# Substitutions in a minibinder against FK506-binding protein 1

FK506-binding protein 1 is a prolyl isomerase that binds the drug FK506.

Target sequence: MSEELPQIEIVQEGDNTTFAKPGDTVTIHYDGKLTNGKEFDSSRKRGKPFTCTVGVGQVIKGWDISLTNNYGKGGANLPKISKGTKAILTIPPNLAYGPRGIPPIIGPNETLVFEVELLGVNGQ

Starting binder, 76 residues: MSELVRRAKEAAEERGKGTSPSEEELEEAAEAMREALERGENLYEAFLRVLRRRGYSLVPNVEAMYAMYDELKRRQ

The predicted pose of the binder on its target:
Amino acid sequence: MSEELPQIEIVQEGDNTTFAKPGDTVTIHYDGKLTNGKEFDSSRKRGKPFTCTVGVGQVIKGWDISLTNNYGKGGANLPKISKGTKAILTIPPNLAYGPRGIPPIIGPNETLVFEVELLGVNGQ
Amino acid sequence: MSELVRRAKEAAEERGKGTSPSEEELEEAAEAMREALERGENLYEAFLRVLRRRGYSLVPNVEAMYAMYDELKRRQ
Repeated sequence: MSEELPQIEIVQEGDNTTFAKPGDTVTIHYDGKLTNGKEFDSSRKRGKPFTCTVGVGQVIKGWDISLTNNYGKGGANLPKISKGTKAILTIPPNLAYGPRGIPPIIGPNETLVFEVELLGVNGQ
Repeated sequence: MSELVRRAKEAAEERGKGTSPSEEELEEAAEAMREALERGENLYEAFLRVLRRRGYSLVPNVEAMYAMYDELKRRQ
């Protein structure tokens, strides 16, 4: 079975009405960790939310899939993420940095865990 | 602009212009990577030190880093 979909655990539900589509701009806070708990990146520690365009390959595939609900296609056990949602994304390496990684910070074939909060979609 | 920086900028812009460093910042990163290569140090850490000092997110900027790494390794 391919590991082509991320796992999404909803920690806090959002508004359930504002959803990102491919091409939308989102504003997110995130903390990225390895499966051993070691943090490799944090928008919260930078003190500034991260803004990106989703569904277009600007960010890792796991984010594109998670934030757009698989480009609008959905999937088994793939909850939708709306504005205000806090979620934990578990992203397999083929949807992240793959066998190349970013050594020594992110090793080859690392699964990544992101704690995310979707703050806005298209300035809303 | 050096060919190394030009290729890195092209790689980053395929992901989106609003998330990549300026040409000047990429030149700074390229210099850091060249120095790391000469010292046998980690090229990724050298690039990332420049990004972190400037407050850039890791997530979208990896393609520029990969392009620089690949080109510098080909020249070695």

The site on the target was a hydrophobic pocket lined by Y30, F50, V59, I60, W63 and F114. Around it lay D41, a loop carrying Q58, and a longer loop spanning Y97 to I105.

All structures and outcomes were computed predictions, not measurements. Each mutant was built on the running best and replaced it only when predicted to bind better.

## K17E

Binder K17, in a loop, had no steady target contact. For the K17E mutant, predicted binding deteriorated. No reliable complex emerged, leaving the cost of this charge reversal unexplained.

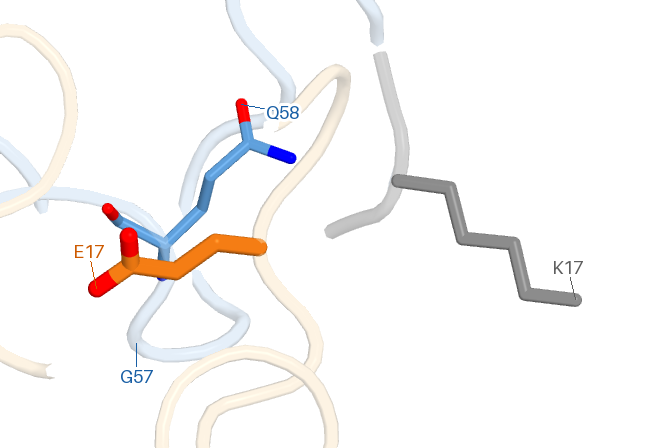
K17E overlaid on the earlier pose, with the old side chain gray, the new one orange, and target G57 and Q58 blue. Each close-up shows one of several predicted models, with close polar atoms joined by dashes; the text counts only contacts that most of the models share.

## S57D

Binder loop residue S57 hydrogen-bonded to target Y30 and rested against F50. One would expect the S57D mutant to bind about as tightly as the running best. Aspartate still touched target F50 and formed a salt bridge with R46, perhaps offsetting the lost hydrogen bond. Serine stayed.

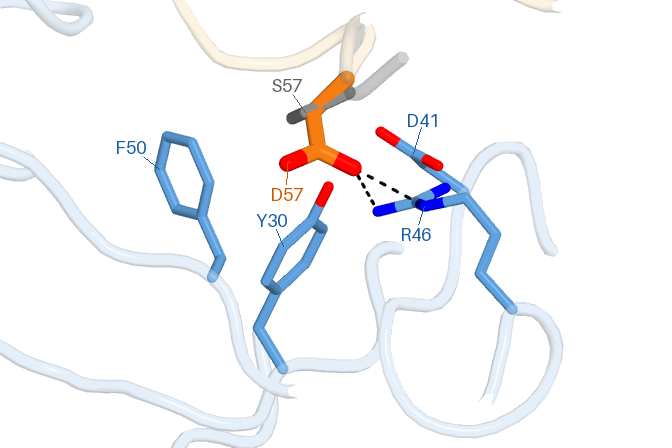
S57D beside target Y30, D41, R46 and F50.

## R15Y/V50Y

Binder R15 in helix 1 grazed target G57, V59 and I60, while binder V50 in helix 3 made no steady contact. Given both tyrosines, the binder was predicted to bind far worse. It could not be placed confidently; either bulky ring may have disturbed its fold.

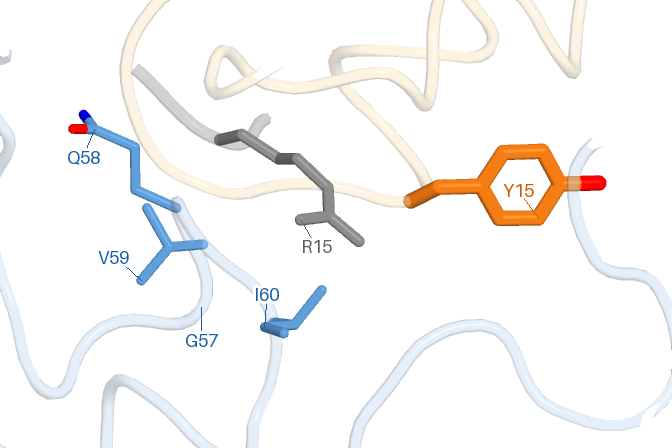
R15Y overlaid on the earlier pose, near target G57, Q58, V59 and I60.

## L48A

Binder L48 in helix 3 lightly touched target I102 and I105. L48A brought a predicted loss of affinity. The binding geometry became uncertain, possibly because alanine left a gap in the hydrophobic packing behind the interface.

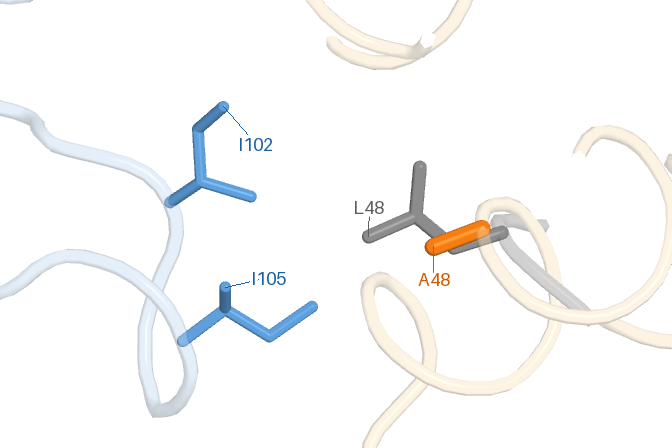
L48A near target I102 and I105.

## G16K

Binder G16 sat in a loop without lasting target contact. For this binder, G16K was predicted to hinder binding. There was no dependable complex to inspect, but the loop may have needed backbone angles that glycine adopts most easily.

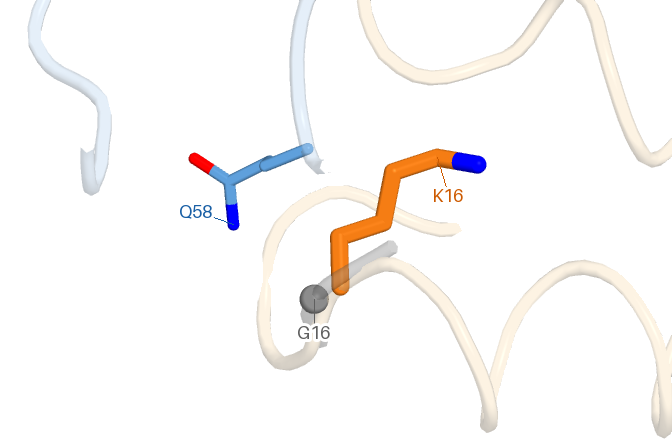
G16K near target Q58.

## V62A/Y66R

In binder helix 4, V62 lay against target Y97 and I102, while Y66 leaned on target R100 and hydrogen-bonded to the G101 backbone. V62A/Y66R was modelled as far looser than the running best. No clear pose remained. Lost packing or repulsion from target R100 could each have contributed.

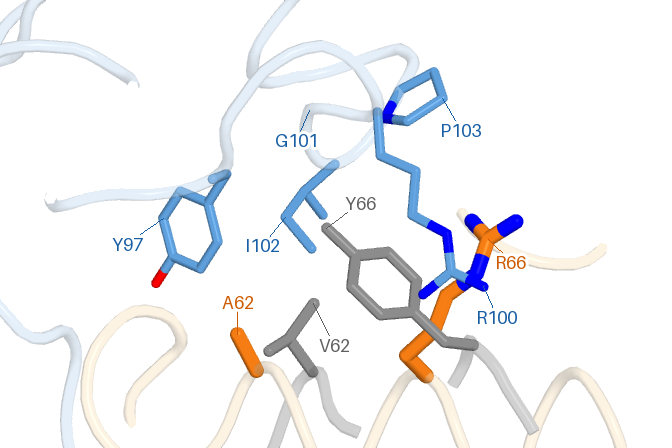
V62A/Y66R beside target Y97, R100, G101 and I102.

## P60A

Binder loop residue P60 rested on target F50. For the P60A mutant, predicted binding stayed about the same. Alanine kept that contact, suggesting that the proline ring was dispensable, but the starting design remained the running best.

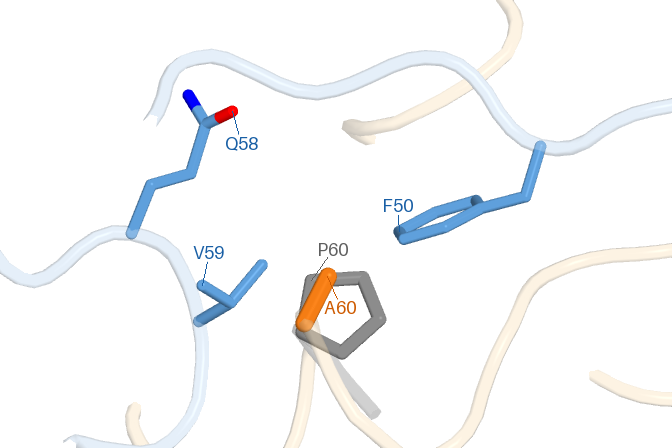
P60A beside target F50, Q58 and V59.

## K17E/S57G

In the binder's loops, K17 lacked a steady partner, whereas S57 engaged target Y30 and F50. One would expect K17E/S57G to bind more tightly, and it became the running best.

E17 found no steady partner and G57 only brushed target D41 and R46. However, the backbone of binder V59 gained a hydrogen bond to target D41, and binder Y66 reached target I102. Since K17E alone had fared worse, S57G probably supplied the benefit in this pairing, perhaps by letting its loop settle differently.

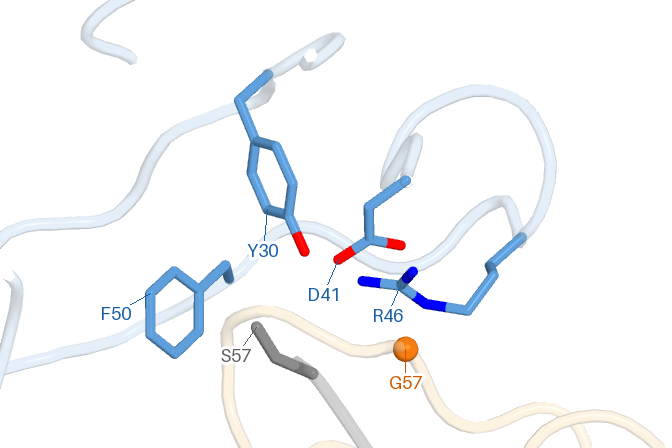
S57G beside target Y30, D41, R46 and F50.

## G18Y/E45I/P60Q

Binder loop residues G18 and P60 respectively grazed target K48 and rested on target F50; binder E45 in helix 3 lay against target P104 and I105. Given G18Y/E45I/P60Q, the binder was predicted to bind better, and all three were carried forward.

Y18 met target Q58 and made a backbone-to-backbone hydrogen bond with G57. I45 offered target I105 a nonpolar partner, and Q60 stayed on target F50. The pocket loop also rearranged its contacts: binder L58 traded target I102 for a hydrogen bond to Y97, and binder V59 traded target Y30 and D41 for F50. No single substitution could be credited.

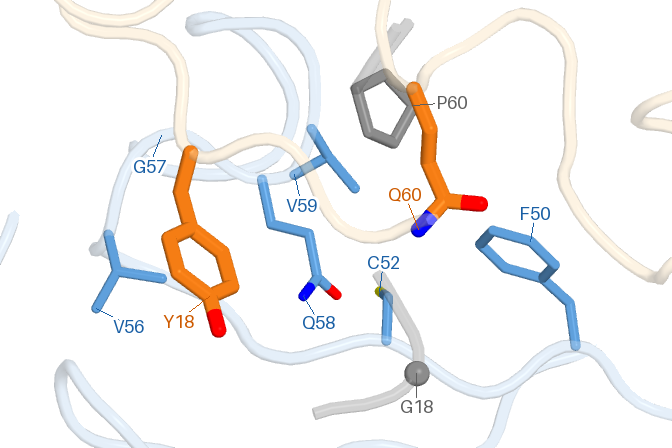
G18Y and P60Q near target F50, G57 and Q58, with the old binder overlaid on the new pose.

## L48V/N61A

Binder L48 in helix 3 skimmed target I102 and I105, and binder loop residue N61 skimmed target Q58. L48V/N61A gave a large predicted loss of affinity. The complex was poorly defined; either smaller side chain may have withdrawn support from neighbouring interface residues.

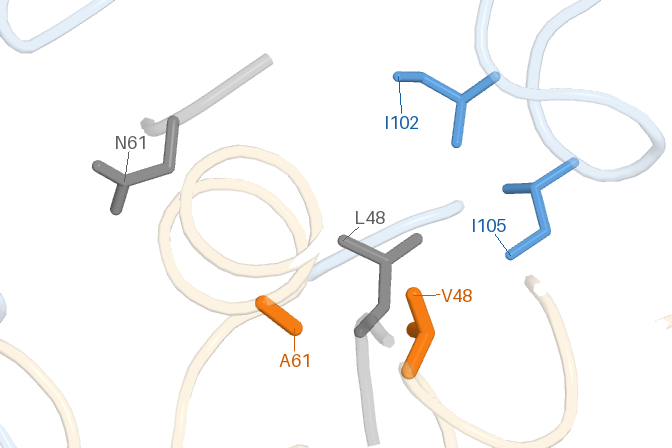
L48V/N61A with target I102 and I105.

## N42E/V59E

Binder loop residue N42 hydrogen-bonded to the target P103 backbone. Binder V59 sat in the pocket against target F50, V59, I60, W63 and F114. For this binder, N42E/V59E was expected to hinder binding.

E42 touched target P104 but lacked the old hydrogen bond. E59 hydrogen-bonded to target Y30, yet placed a negative charge in a hydrophobic pocket near target D41, a plausible cost that was not tested alone.

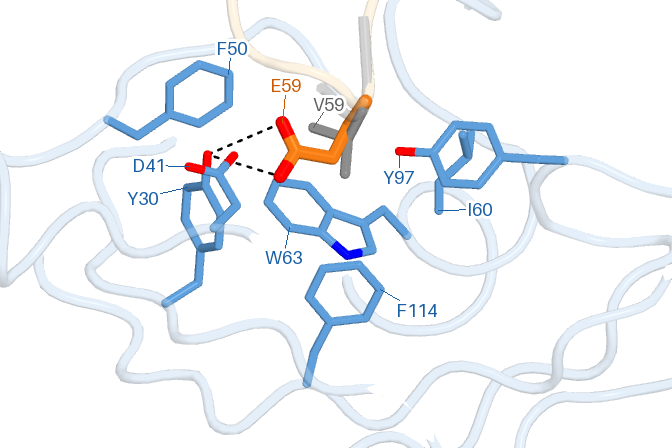
V59E among target Y30, D41, F50, I60 and W63.

## R15K/T19S/N61A

Binder R15 in helix 1 and loop residue T19 had no steady contacts, and N61 brushed target Q58. R15K/T19S/N61A was computed to be far looser than the running best. No trustworthy pose explained why, although N61A had now appeared in two large losses.

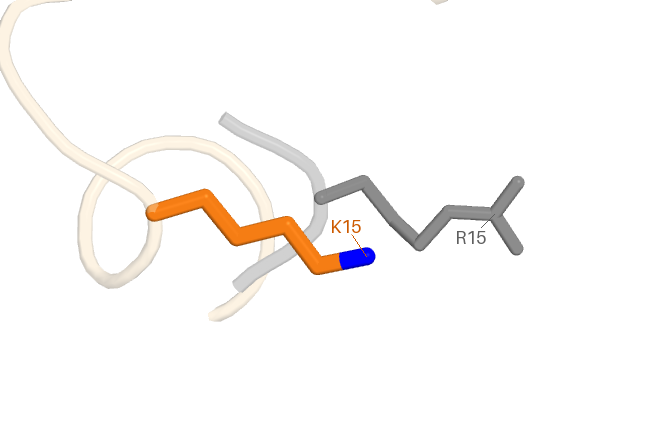
R15K overlaid on the earlier pose, with no target residue close enough to draw.

## Y56F/Y69G

Binder loop residue Y56 grazed target F50, and Y69 in helix 4 grazed target R100. For Y56F/Y69G, predicted binding deteriorated sharply. Neither new residue held a contact. Binder N61 gained hydrogen bonds, but Y18 lost its bond to target G57, and binder V59 lost packing against target V59 and I60. A missing hydroxyl or a helix weakened by glycine may have shifted the binder.

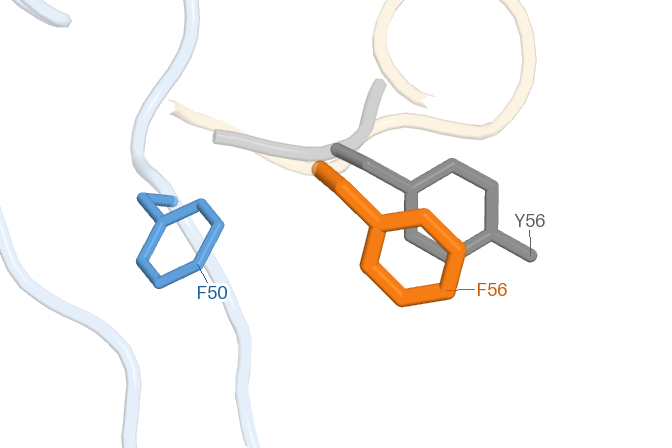
Y56F near target F50.

## Y66W/Y69L

In binder helix 4, Y66 engaged target R100 and the G101 backbone, while Y69 only skimmed R100. One would expect Y66W/Y69L to bind more weakly than the running best. Both positions kept their contacts and W66 added target Y97, but binder Y44 lost its hydrogen bond to target R100. The new side chains may have displaced that arginine.

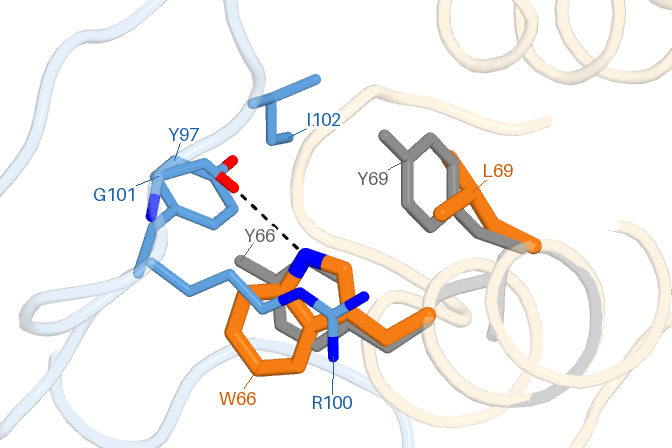
Y66W/Y69L beside target Y97, R100, G101 and I102.

## T19S/N61A/V62S

In the binder's loops, T19 had no steady partner and N61 lightly touched target Q58; V62 in helix 4 rested on target Y97. Given T19S/N61A/V62S, the binder was predicted to bind far worse.

S62 still met target Y97, and A61 formed a backbone hydrogen bond with target Q58, but binder Y18 and S20 let go of that target loop. The recurring N61A suggested a structural role for asparagine, though it was never isolated.

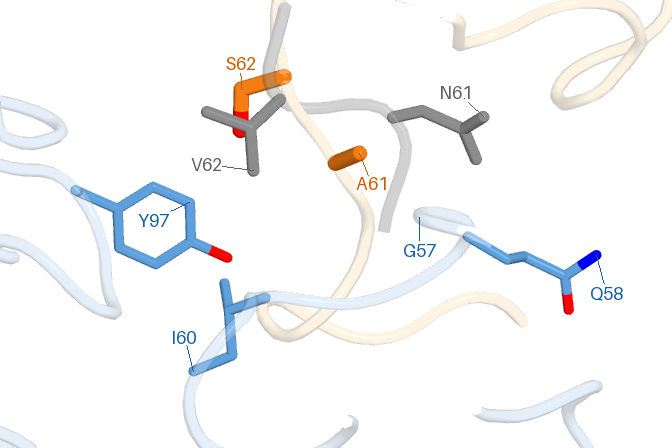
N61A and V62S near target G57, Q58, I60 and Y97.

## P21M

Binder loop residue P21 made no steady target contact. P21M produced a large predicted gain in affinity and became the running best. Methionine made no steady contact either, but binder Y18 now reached target V56, and binder Y66 hydrogen-bonded to the target Y97 backbone. The effect seemed indirect, perhaps from releasing proline's constraint on the loop.

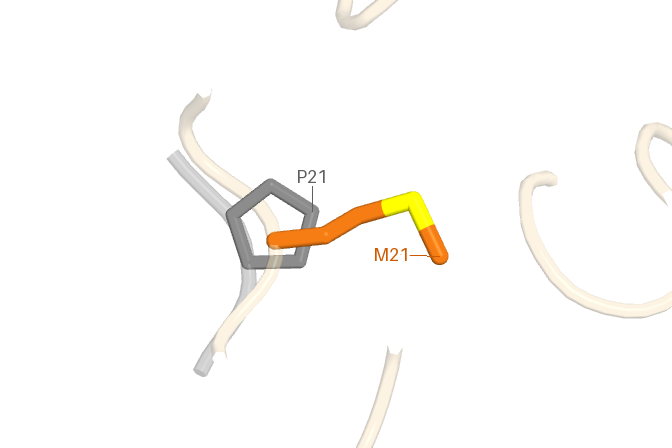
P21M, with no target residue close enough to draw.

## R52H/V59M

Binder R52 in helix 3 hydrogen-bonded to the target F40 backbone, and binder V59 occupied the pocket. For this binder, R52H/V59M was predicted to be roughly neutral, and it was not kept. H52 bonded to target R46 instead. M59 stayed in the pocket, gaining target Y30 and Y97 but losing F114, which suggested room for another hydrophobic side chain.

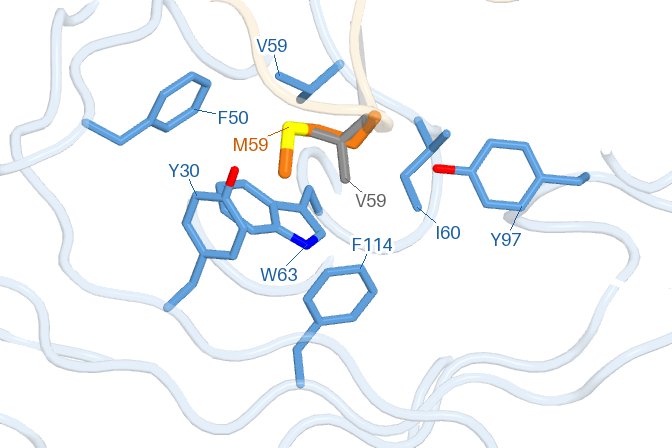
V59M among target Y30, F50, W63, Y97 and F114.

## L4I/E17K/Y18S

Binder L4 in helix 1 had no steady contact, and loop residue E17 grazed target G57. Binder Y18 lay against target V56 and Q58, with a backbone hydrogen bond to G57. L4I/E17K/Y18S was modelled as far looser than the running best.

I4 and K17 held no contacts, while S18 made hydrogen bonds to target V56 and Q58. These may have been poor compensation for aromatic packing, though the other substitutions could have contributed.

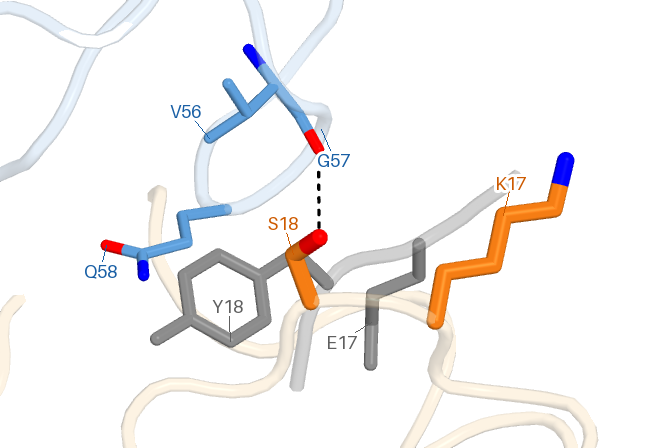
Y18S and E17K near target V56, G57 and Q58.

## The final design

The overall best carried K17E/G18Y/P21M/E45I/S57G/P60Q. It had a confidently modelled interface and was predicted to bind far better than the start.

Final sequence: MSELVRRAKEAAEERGEYTSMSEEELEEAAEAMREALERGENLYIAFLRVLRRRGYGLVQNVEAMYAMYDELKRRQ

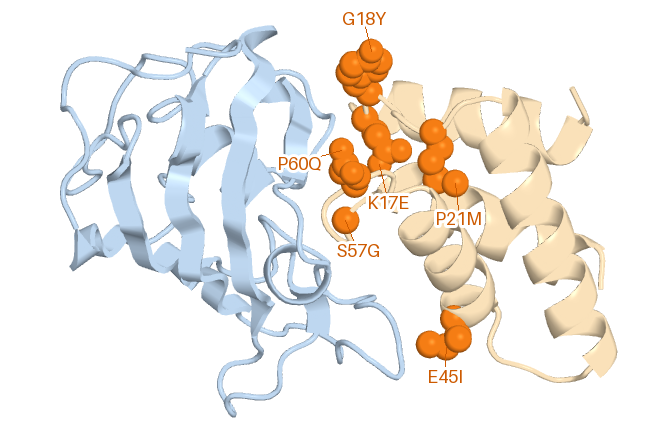
The final complex, with the target pale blue, the binder pale orange and the substituted side chains as orange spheres.

## What this target wants from a binder

The predictions favored a hydrophobic side chain at binder position 59, valine or possibly methionine, in the pocket around target W63. Backbone hydrogen bonds from binder L58 and V59 to target D41, Y97 and I60 held this loop in place.

Along the target's Y97 to I105 loop, the favored binder presented aromatic Y44 and Y66 and nonpolar I45, V62 and M65, with acidic D70 pairing with target R100. Across the pocket, aromatic binder Y18 covered target V56 and Q58.

Binder residues with little direct contact mattered too: the predictions favored glycine at 16 and 57, methionine at 21, leucine at 48 and probably asparagine at 61. Position 60 was more tolerant. On the less certain evidence of combined substitutions, they argued against an acid at binder position 59, a positive charge facing target R100, smaller side chains at binder positions 18 and 62, and glycine within helix 4.